The target was a DUF159 family protein from Ralstonia.

Target sequence: MSGDTGVNPVPVDAIYEPCYESGRNVRHKIWIKGQTEFGIAGIWHTWTSPEGGPPRYAFAMLTLNADDHAIFKRMHKPTNPDGSPKEKRGVVMLARDKWDAWLSCRDPEVARIFLSLYPAELMDAEPAPANPKSGQPRTPPPASGDLF

Starting minibinder sequence: MKIKIEYDEDKNYYRIKMKGKKKKTLEELIKIVEIIAEEFSKISKENKLEMSIDVDTGDVIGYLKGNFPLFQ

Folding the sequences together gives this model.
């Protein structure tokens, strides 16, 4: 098995998530107040099959429970299809000034500090309907709990 | 590590649950991503595999058929 693995911030200007507070899906833009970009923390892996061929690439977005997060808890549907409360998920966001520390971190105790949700009071969210003429080229996908 | 794979045909993704209750270290999360990405590649036609991982449990959602628009 031959490959390389690391962490990254994926630079984005916002996260877009479905929000059903109105009873229907209204896409919301989510960002860090006063910042034109921030990072989505993830793990990347590259390798080549033993049979050869082009390099393969994998990326895993880091997520965690957001039931108590004032912004992420508003996103997605409030209930599962069976009517039970739906667990809310958020993504690990990294302000620009944390990128270098994140990229160099290998201490388990320091790493656990990064593996947290950005403070909701420093974030904002607003309705942002999709533009049907063109997609969002660098918008990250919904959080891992986007079943519906 | 023990892995349970649940395929959801309606959402076209895999959900992979980890056994154990202990929160994962970053090193453990990295290892989970490596193993699952290489195994998932055996059943996916995509050269680029996109996932999410729970930083506490290590549970993974793997996306199929280009349903993961990150880095579009």
């Amino acid at each position: 098995m031959s490959g390389d693995t690391g962490v990254n911030p994926v630079p984005v200007d916002a996260i877009y998530e479905p929000c059903y507070e109105s009873g229907r899906n209204v896409r919301h833009k989510i960002w860090i107040k006063g910042q034109t970009e921030f990072g989505i923390a993830g793990i990347w892996h590259t390798w080549t099959s033993p049979e050869g061929g082009p390099p393969r690439y994998a990326f895993a977005m880091l997520t965690l429970n957001a039931d108590d997060h004032a912004i992420f808890k508003r996103m997605h549907k409030p209930t599962n299809p069976d009517g039970s409360p739906k667990e809310k998920r958020g993504v690990v966001m990294l302000a620009r000034d944390k990128w270098d520390a994140w990229l160099s971190c290998r201490d388990p105790e320091v790493a656990r500090i990064f593996l947290s949700l950005y403070p909701a009071e420093l974030m904002d969210a607003e309705p942002a309907p999709a533009n049907p003429k063109s997609g969002q080229p660098r918008t990250p996908p919904p959080a891992s709990g986007d079943l519906f | 590590m023990k892995i349970k794979i649940e395929y959801d045909e309606d959402k076209n993704y895999y959900r992979i649950k980890m056994k154990g209750k202990k929160k994962k270290t970053l090193e453990e999360l990295i290892k989970i991503v490596e193993i699952i990405a290489e195994e998932f590649s055996k059943i996916s036609k995509e050269n680029k595999l996109e996932m999410s991982i729970d930083v506490d449990t290590g549970d993974v959602i793997g996306y199929l058929k280009g349903n993961f628009p990150l880095f579009q």

All structures and binding outcomes described here came from computation, not from experimental measurement.

## Trial 1: K48R and L70Q

With K48R and L70Q, the binder retained the predicted affinity of the starting design, which remained the current lead. On binder strand 3, K48 had rested against target Y57, which arginine only grazed. Loop residue L70 had contacted target F59 and P141, whereas glutamine just reached M61. Neither original contact seemed essential.

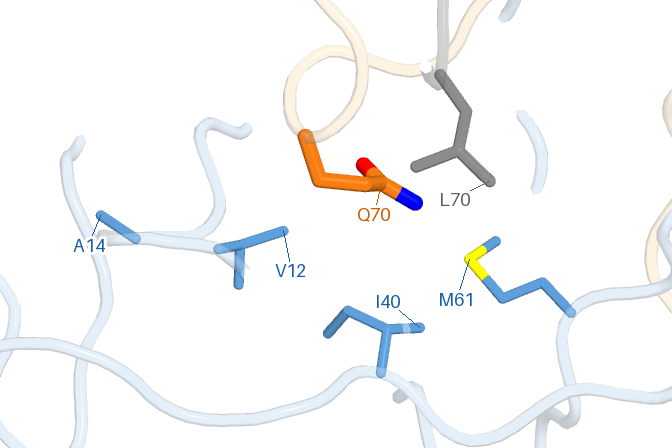
L70Q near target I40 and M61, with the old side chain gray, the new one orange and target residues blue. Here and below, any dashes link polar atoms that lie close in one sampled model; the text counts only contacts that most of the models share.

## Trial 2: Y13M and L70F

Predicted binding after Y13M and L70F was on par with that of the current lead, which was kept. Position 13, on binder strand 2, lost its contact with target L147. Phenylalanine at 70 lay against target M61 instead of F59 and P141, perhaps exchanging one hydrophobic contact for another.

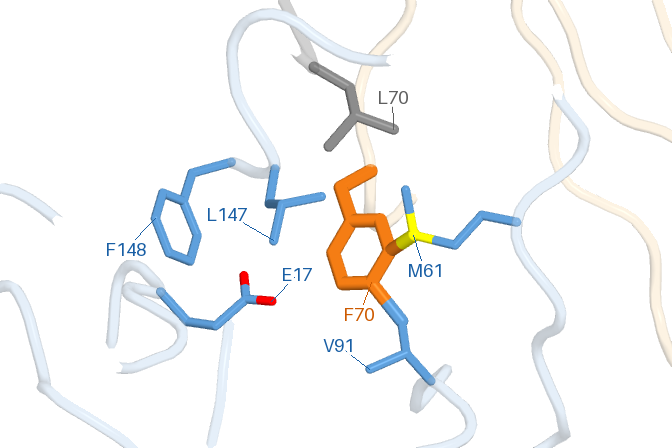
L70F with target M61, V91, L147 and F148.

## Trial 3: A37S and D56E

Given A37S and D56E, the binder was expected to form its complex more readily, and this variant became the current lead. On binder helix 1, serine kept alanine's contact with target W47. Loop residue 56 gave up a salt bridge to target R112 and only brushed L64. Elsewhere, binder E38 settled against target H45, and binder D54 was no longer close to the like-charged target E87. These adjustments may have helped, but neither substitution could be credited alone.

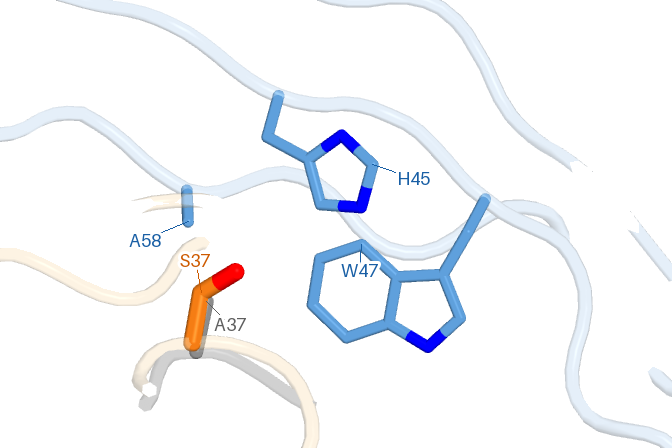
A37S with target H45, W47 and A58.

## Trial 4: D54H and L70F

Predicted affinity fell sharply with D54H and L70F, and the current lead stood. In the lead, D54 on binder strand 3 formed a salt bridge with target R89, while binder L70 now lay against target V10 and I40. The variant could not be placed reliably. Since L70F had been tolerated in trial 2, losing the negative charge at 54 was the likelier cause.

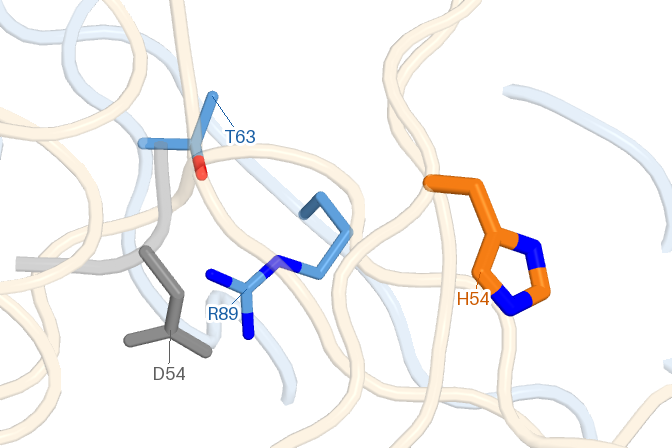
D54H, overlaid on the lead's pose, with target T63 and R89.

## Trial 5: S37M and V55A

Modelled binding after S37M and V55A was worse than that of the current lead, so both were discarded. Methionine reached beyond target W47 to H45, R56, Y57 and A58, but binder E38 lost its hydrogen bond to H45. In the binder loop, alanine at 55 kept the backbone bond to target T63 yet lost valine's contact with L62. Crowding at 37 or an underfilled hydrophobic patch at 55 could each have been responsible.

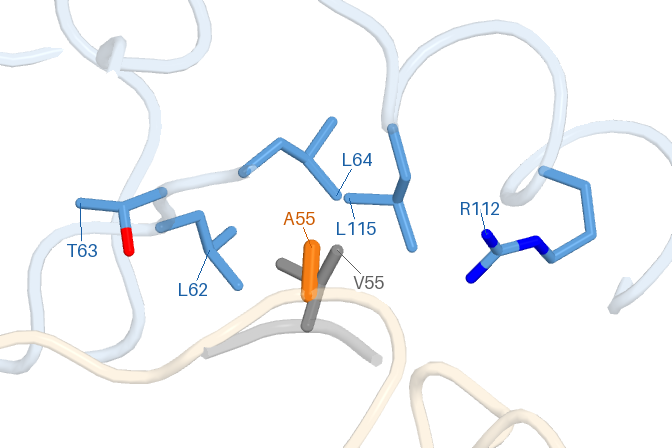
V55A with target L62, T63, L64 and L115.

## Trial 6: I30T and D54R

With I30T and D54R, the complex was predicted to form far less readily, and neither was kept. On binder helix 1, the smaller, more polar threonine still met target T5 but lost I43. Arginine at 54 formed a salt bridge with target E87, but put a positive charge beside R89, the aspartate's former partner. The binder shifted position, and the new salt bridge apparently did not offset the losses.

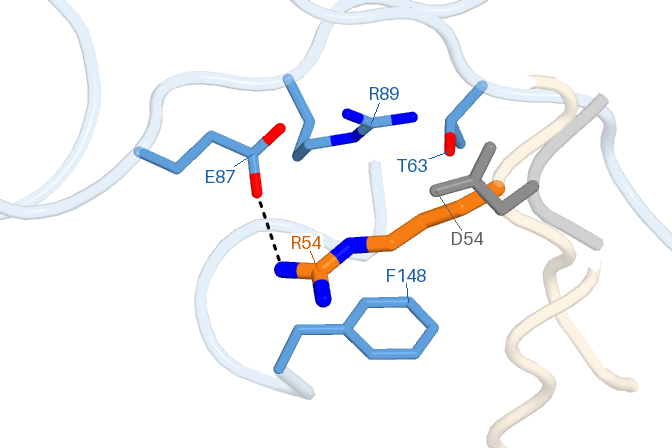
D54R with target T63, E87, R89 and F148.

## Trial 7: S44E and K48E

Predicted affinity improved with S44E and K48E, and the variant became the current lead. Binder loop residue 44 kept its backbone hydrogen bond to target R56. Glutamate at 48 lay more firmly against target Y57 than lysine had in the preceding lead. Added negative charge near target R56 may have been favorable, although no new salt bridge appeared and the substitutions were not tested separately.

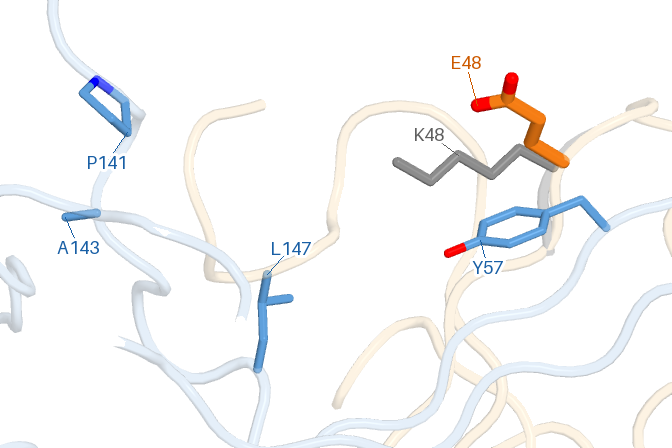
K48E with target Y57, P141, A143 and L147.

## Trial 8: I36V and G66D

Binding after I36V and G66D was computed to be weaker than that of the current lead, and both were dropped. Neither position 36 on binder helix 1 nor loop position 66 touched the target consistently, before or after. The contacts did not explain the decline, though a smaller side chain or the loss of glycine's flexibility might have affected the binder's fold.

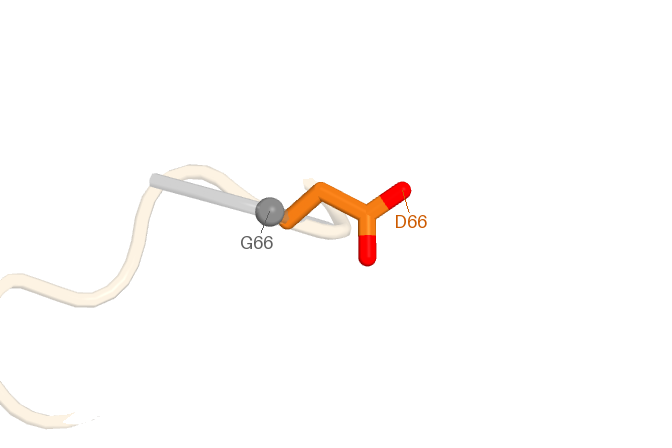
G66D, with no target residue close enough to be drawn.

## Trial 9: L26F and F68R

Carrying L26F and F68R, the binder was expected to form its complex about as readily as the current lead, which was retained. Phenylalanine on helix 1 kept leucine's contacts with target W102, A111 and L115 and added V7, I43 and P108. Arginine at loop position 68 abandoned target F59 and M61, only skimming A143 and L147. A gain at one site may have cancelled a loss at the other.

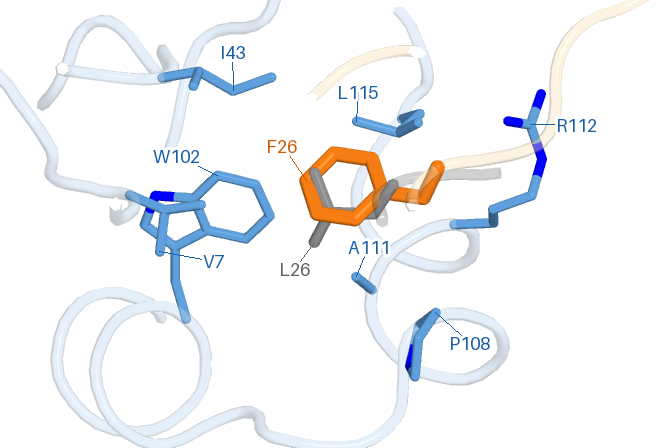
L26F with target V7, I43, W102, P108, A111 and L115.

## Trial 10: L49K and M51Q

Predicted affinity dropped steeply with L49K and M51Q, leaving the current lead in place. Binder L49 and M51 had paired strand 3 with the target through backbone hydrogen bonds to Y57, F59 and M61, while their side chains covered target A58 and A60. No dependable binding arrangement emerged for the variant. Burying charged and polar groups against these alanines was probably costly enough to undo the pairing.

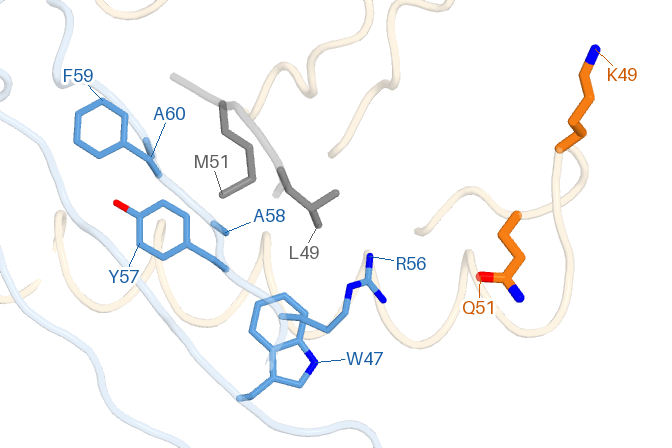
L49K and M51Q, overlaid on the lead's pose, with target Y57, A58, F59 and A60.

## Trial 11: N47L and E48R

Modelled binding after N47L and E48R was much worse than that of the current lead, and neither was adopted. Leucine at binder loop position 47 kept the backbone bond to target Y57 and added contacts with target P54 and R56. Arginine at 48 still lay against Y57, but binder E46 lost its backbone hydrogen bond to target R56. Arginine had been tolerated in trial 1, suggesting that asparagine supported the local loop shape, although reversing the charge of E48 could also have contributed.

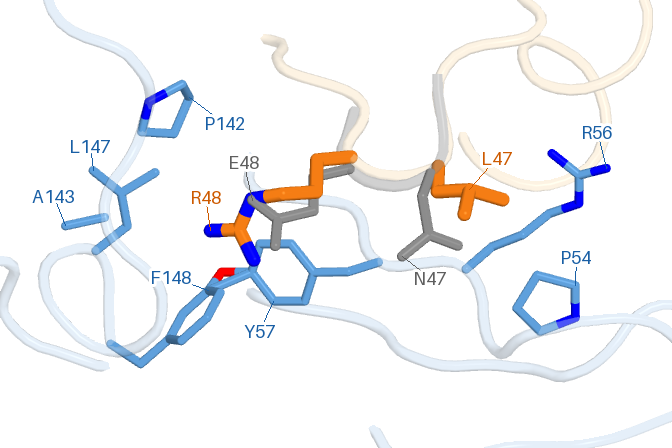
N47L and E48R with target P54, R56 and Y57.

## Trial 12: N47R and D54E

With N47R and D54E, the complex was expected to form far less readily, so the current lead was unchanged. Binder N47 had bonded to the backbone of target Y57, and binder D54 had paired with target R89 while lying near E87. The variant's placement was too uncertain to assign contacts. Glutamate preserved the charge, so either its extra length or the loss of N47 may have mattered.

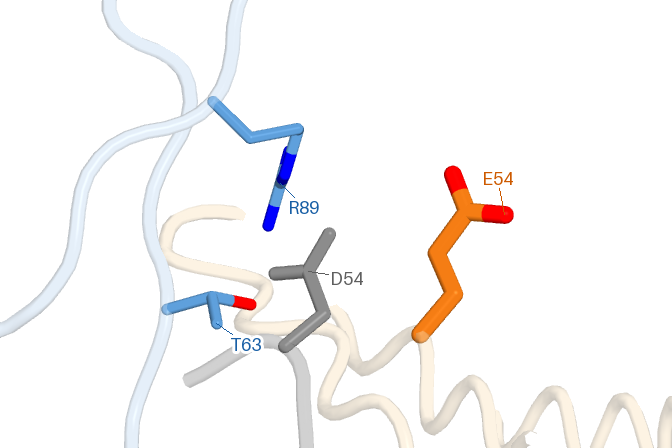
D54E, overlaid on the lead's pose, with target T63 and R89.

## Trial 13: Y13W and S52D

Predicted affinity diminished with Y13W and S52D, and both were set aside. Binder position 13 made no lasting target contact as either tyrosine or tryptophan. On strand 3, aspartate kept serine's contact with target M61 and also reached T63. Its charge found no partner there, which may have made it costly to shield from water.

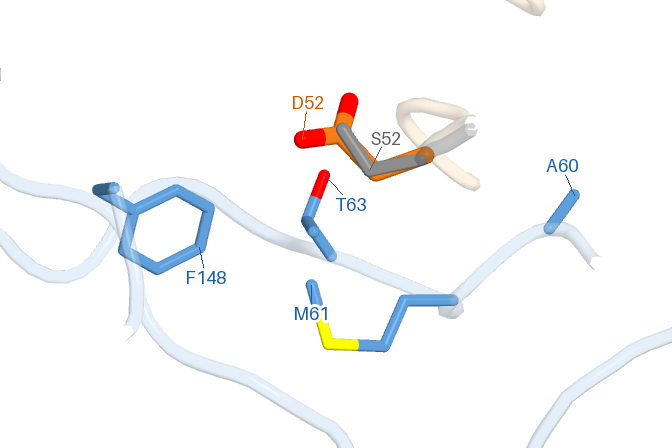
S52D with target A60, M61, T63 and F148.

## Trial 14: L49Q and L70F

Computed binding after L49Q and L70F was poorer than that of the current lead, which was kept. Glutamine preserved the backbone bonds to target Y57 and F59 and the contact with A58, while position 70 moved from target I40 to M61. The binder shifted, separating its S41 from target W47 and breaking its E44 backbone bond to target R56. Given trials 2 and 10, polarity at 49 was the more plausible cause.

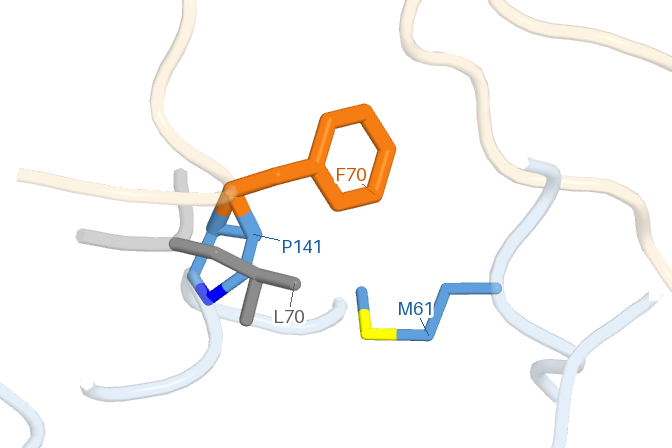
L70F with target M61 and P141.

## Trial 15: K11V and L26V

After K11V and L26V, the complex was predicted to form less readily, and neither was carried forward. Binder loop position 11, previously free of the target, now grazed its K86. Valine at 26 lost target W102 and only skimmed P108, A111, R112 and L115. Since the larger phenylalanine had been tolerated, valine was probably too short to fill this hydrophobic site.

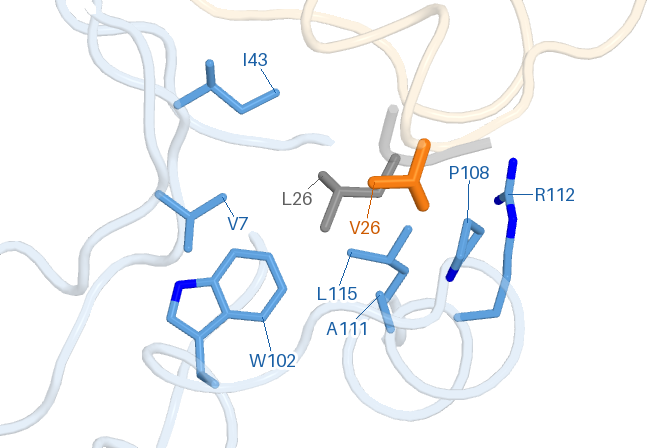
L26V with target W102, P108, A111, R112 and L115.

## Trial 16: K11D and Q72W

Predicted affinity declined with K11D and Q72W, and the current lead was retained. Neither binder loop position had been in regular contact with the target. Aspartate now formed a salt bridge with target K86, and the terminal tryptophan lay against target P18 and H76. However, the binder moved, its E38 losing contact with target H45 and its F71 with target V10. The peripheral gains may have come at the expense of the existing fit.

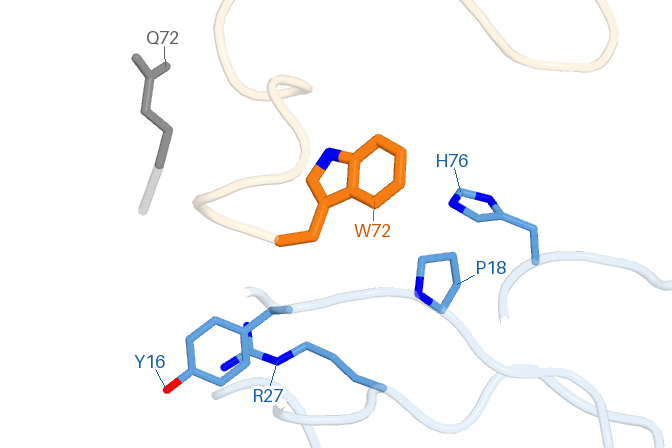
Q72W with target Y16, P18, R27 and H76.

## What the predictions favored

The best design was the lead from trial 7, which carried A37S, D56E, S44E and K48E and was predicted to bind better than the starting design.

Final sequence: MKIKIEYDEDKNYYRIKMKGKKKKTLEELIKIVEIISEEFSKIEKENELEMSIDVETGDVIGYLKGNFPLFQ

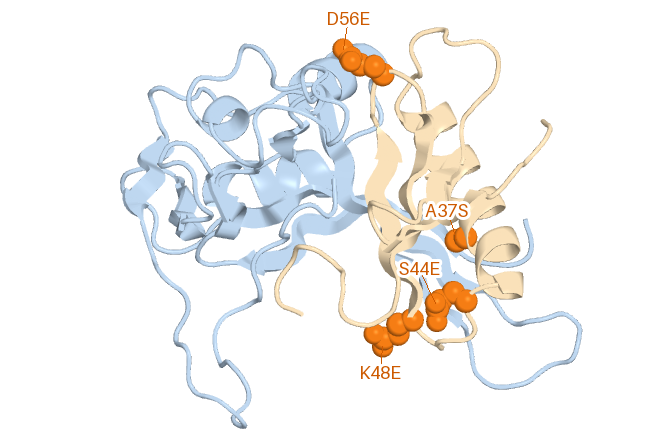
The whole final complex, with the target pale blue, the binder pale orange and the side chains that differ from the start as orange spheres.

The predictions favored a binder whose residues 47 to 55 paired backbone to backbone with target Y57 to T63. Along this stretch, they favored hydrophobic side chains at binder 49, 51 and 55, facing target A58, A60 and the L62, L64 and L115 patch. They also favored asparagine at binder 47, serine at 52 and aspartate at 54 opposite target R89. Glutamates at binder 44 and 48 suited the region around target R56 and Y57.

On binder helix 1, the preferred pattern was a large hydrophobic residue at 26 against target W102, isoleucine at 30 against target I43, a small residue at 37 beside target W47, and E38 hydrogen-bonded to target H45. Binder 68 and 70 appeared more tolerant, and a salt bridge from binder 56 to target R112 was dispensable.

Because substitutions were tested in pairs, these individual preferences remained inferences. The predictions argued against polar groups at binder 49 and 51, smaller side chains at 26, 30 and 55, replacement of N47 or D54, and peripheral contacts that displaced the main interface.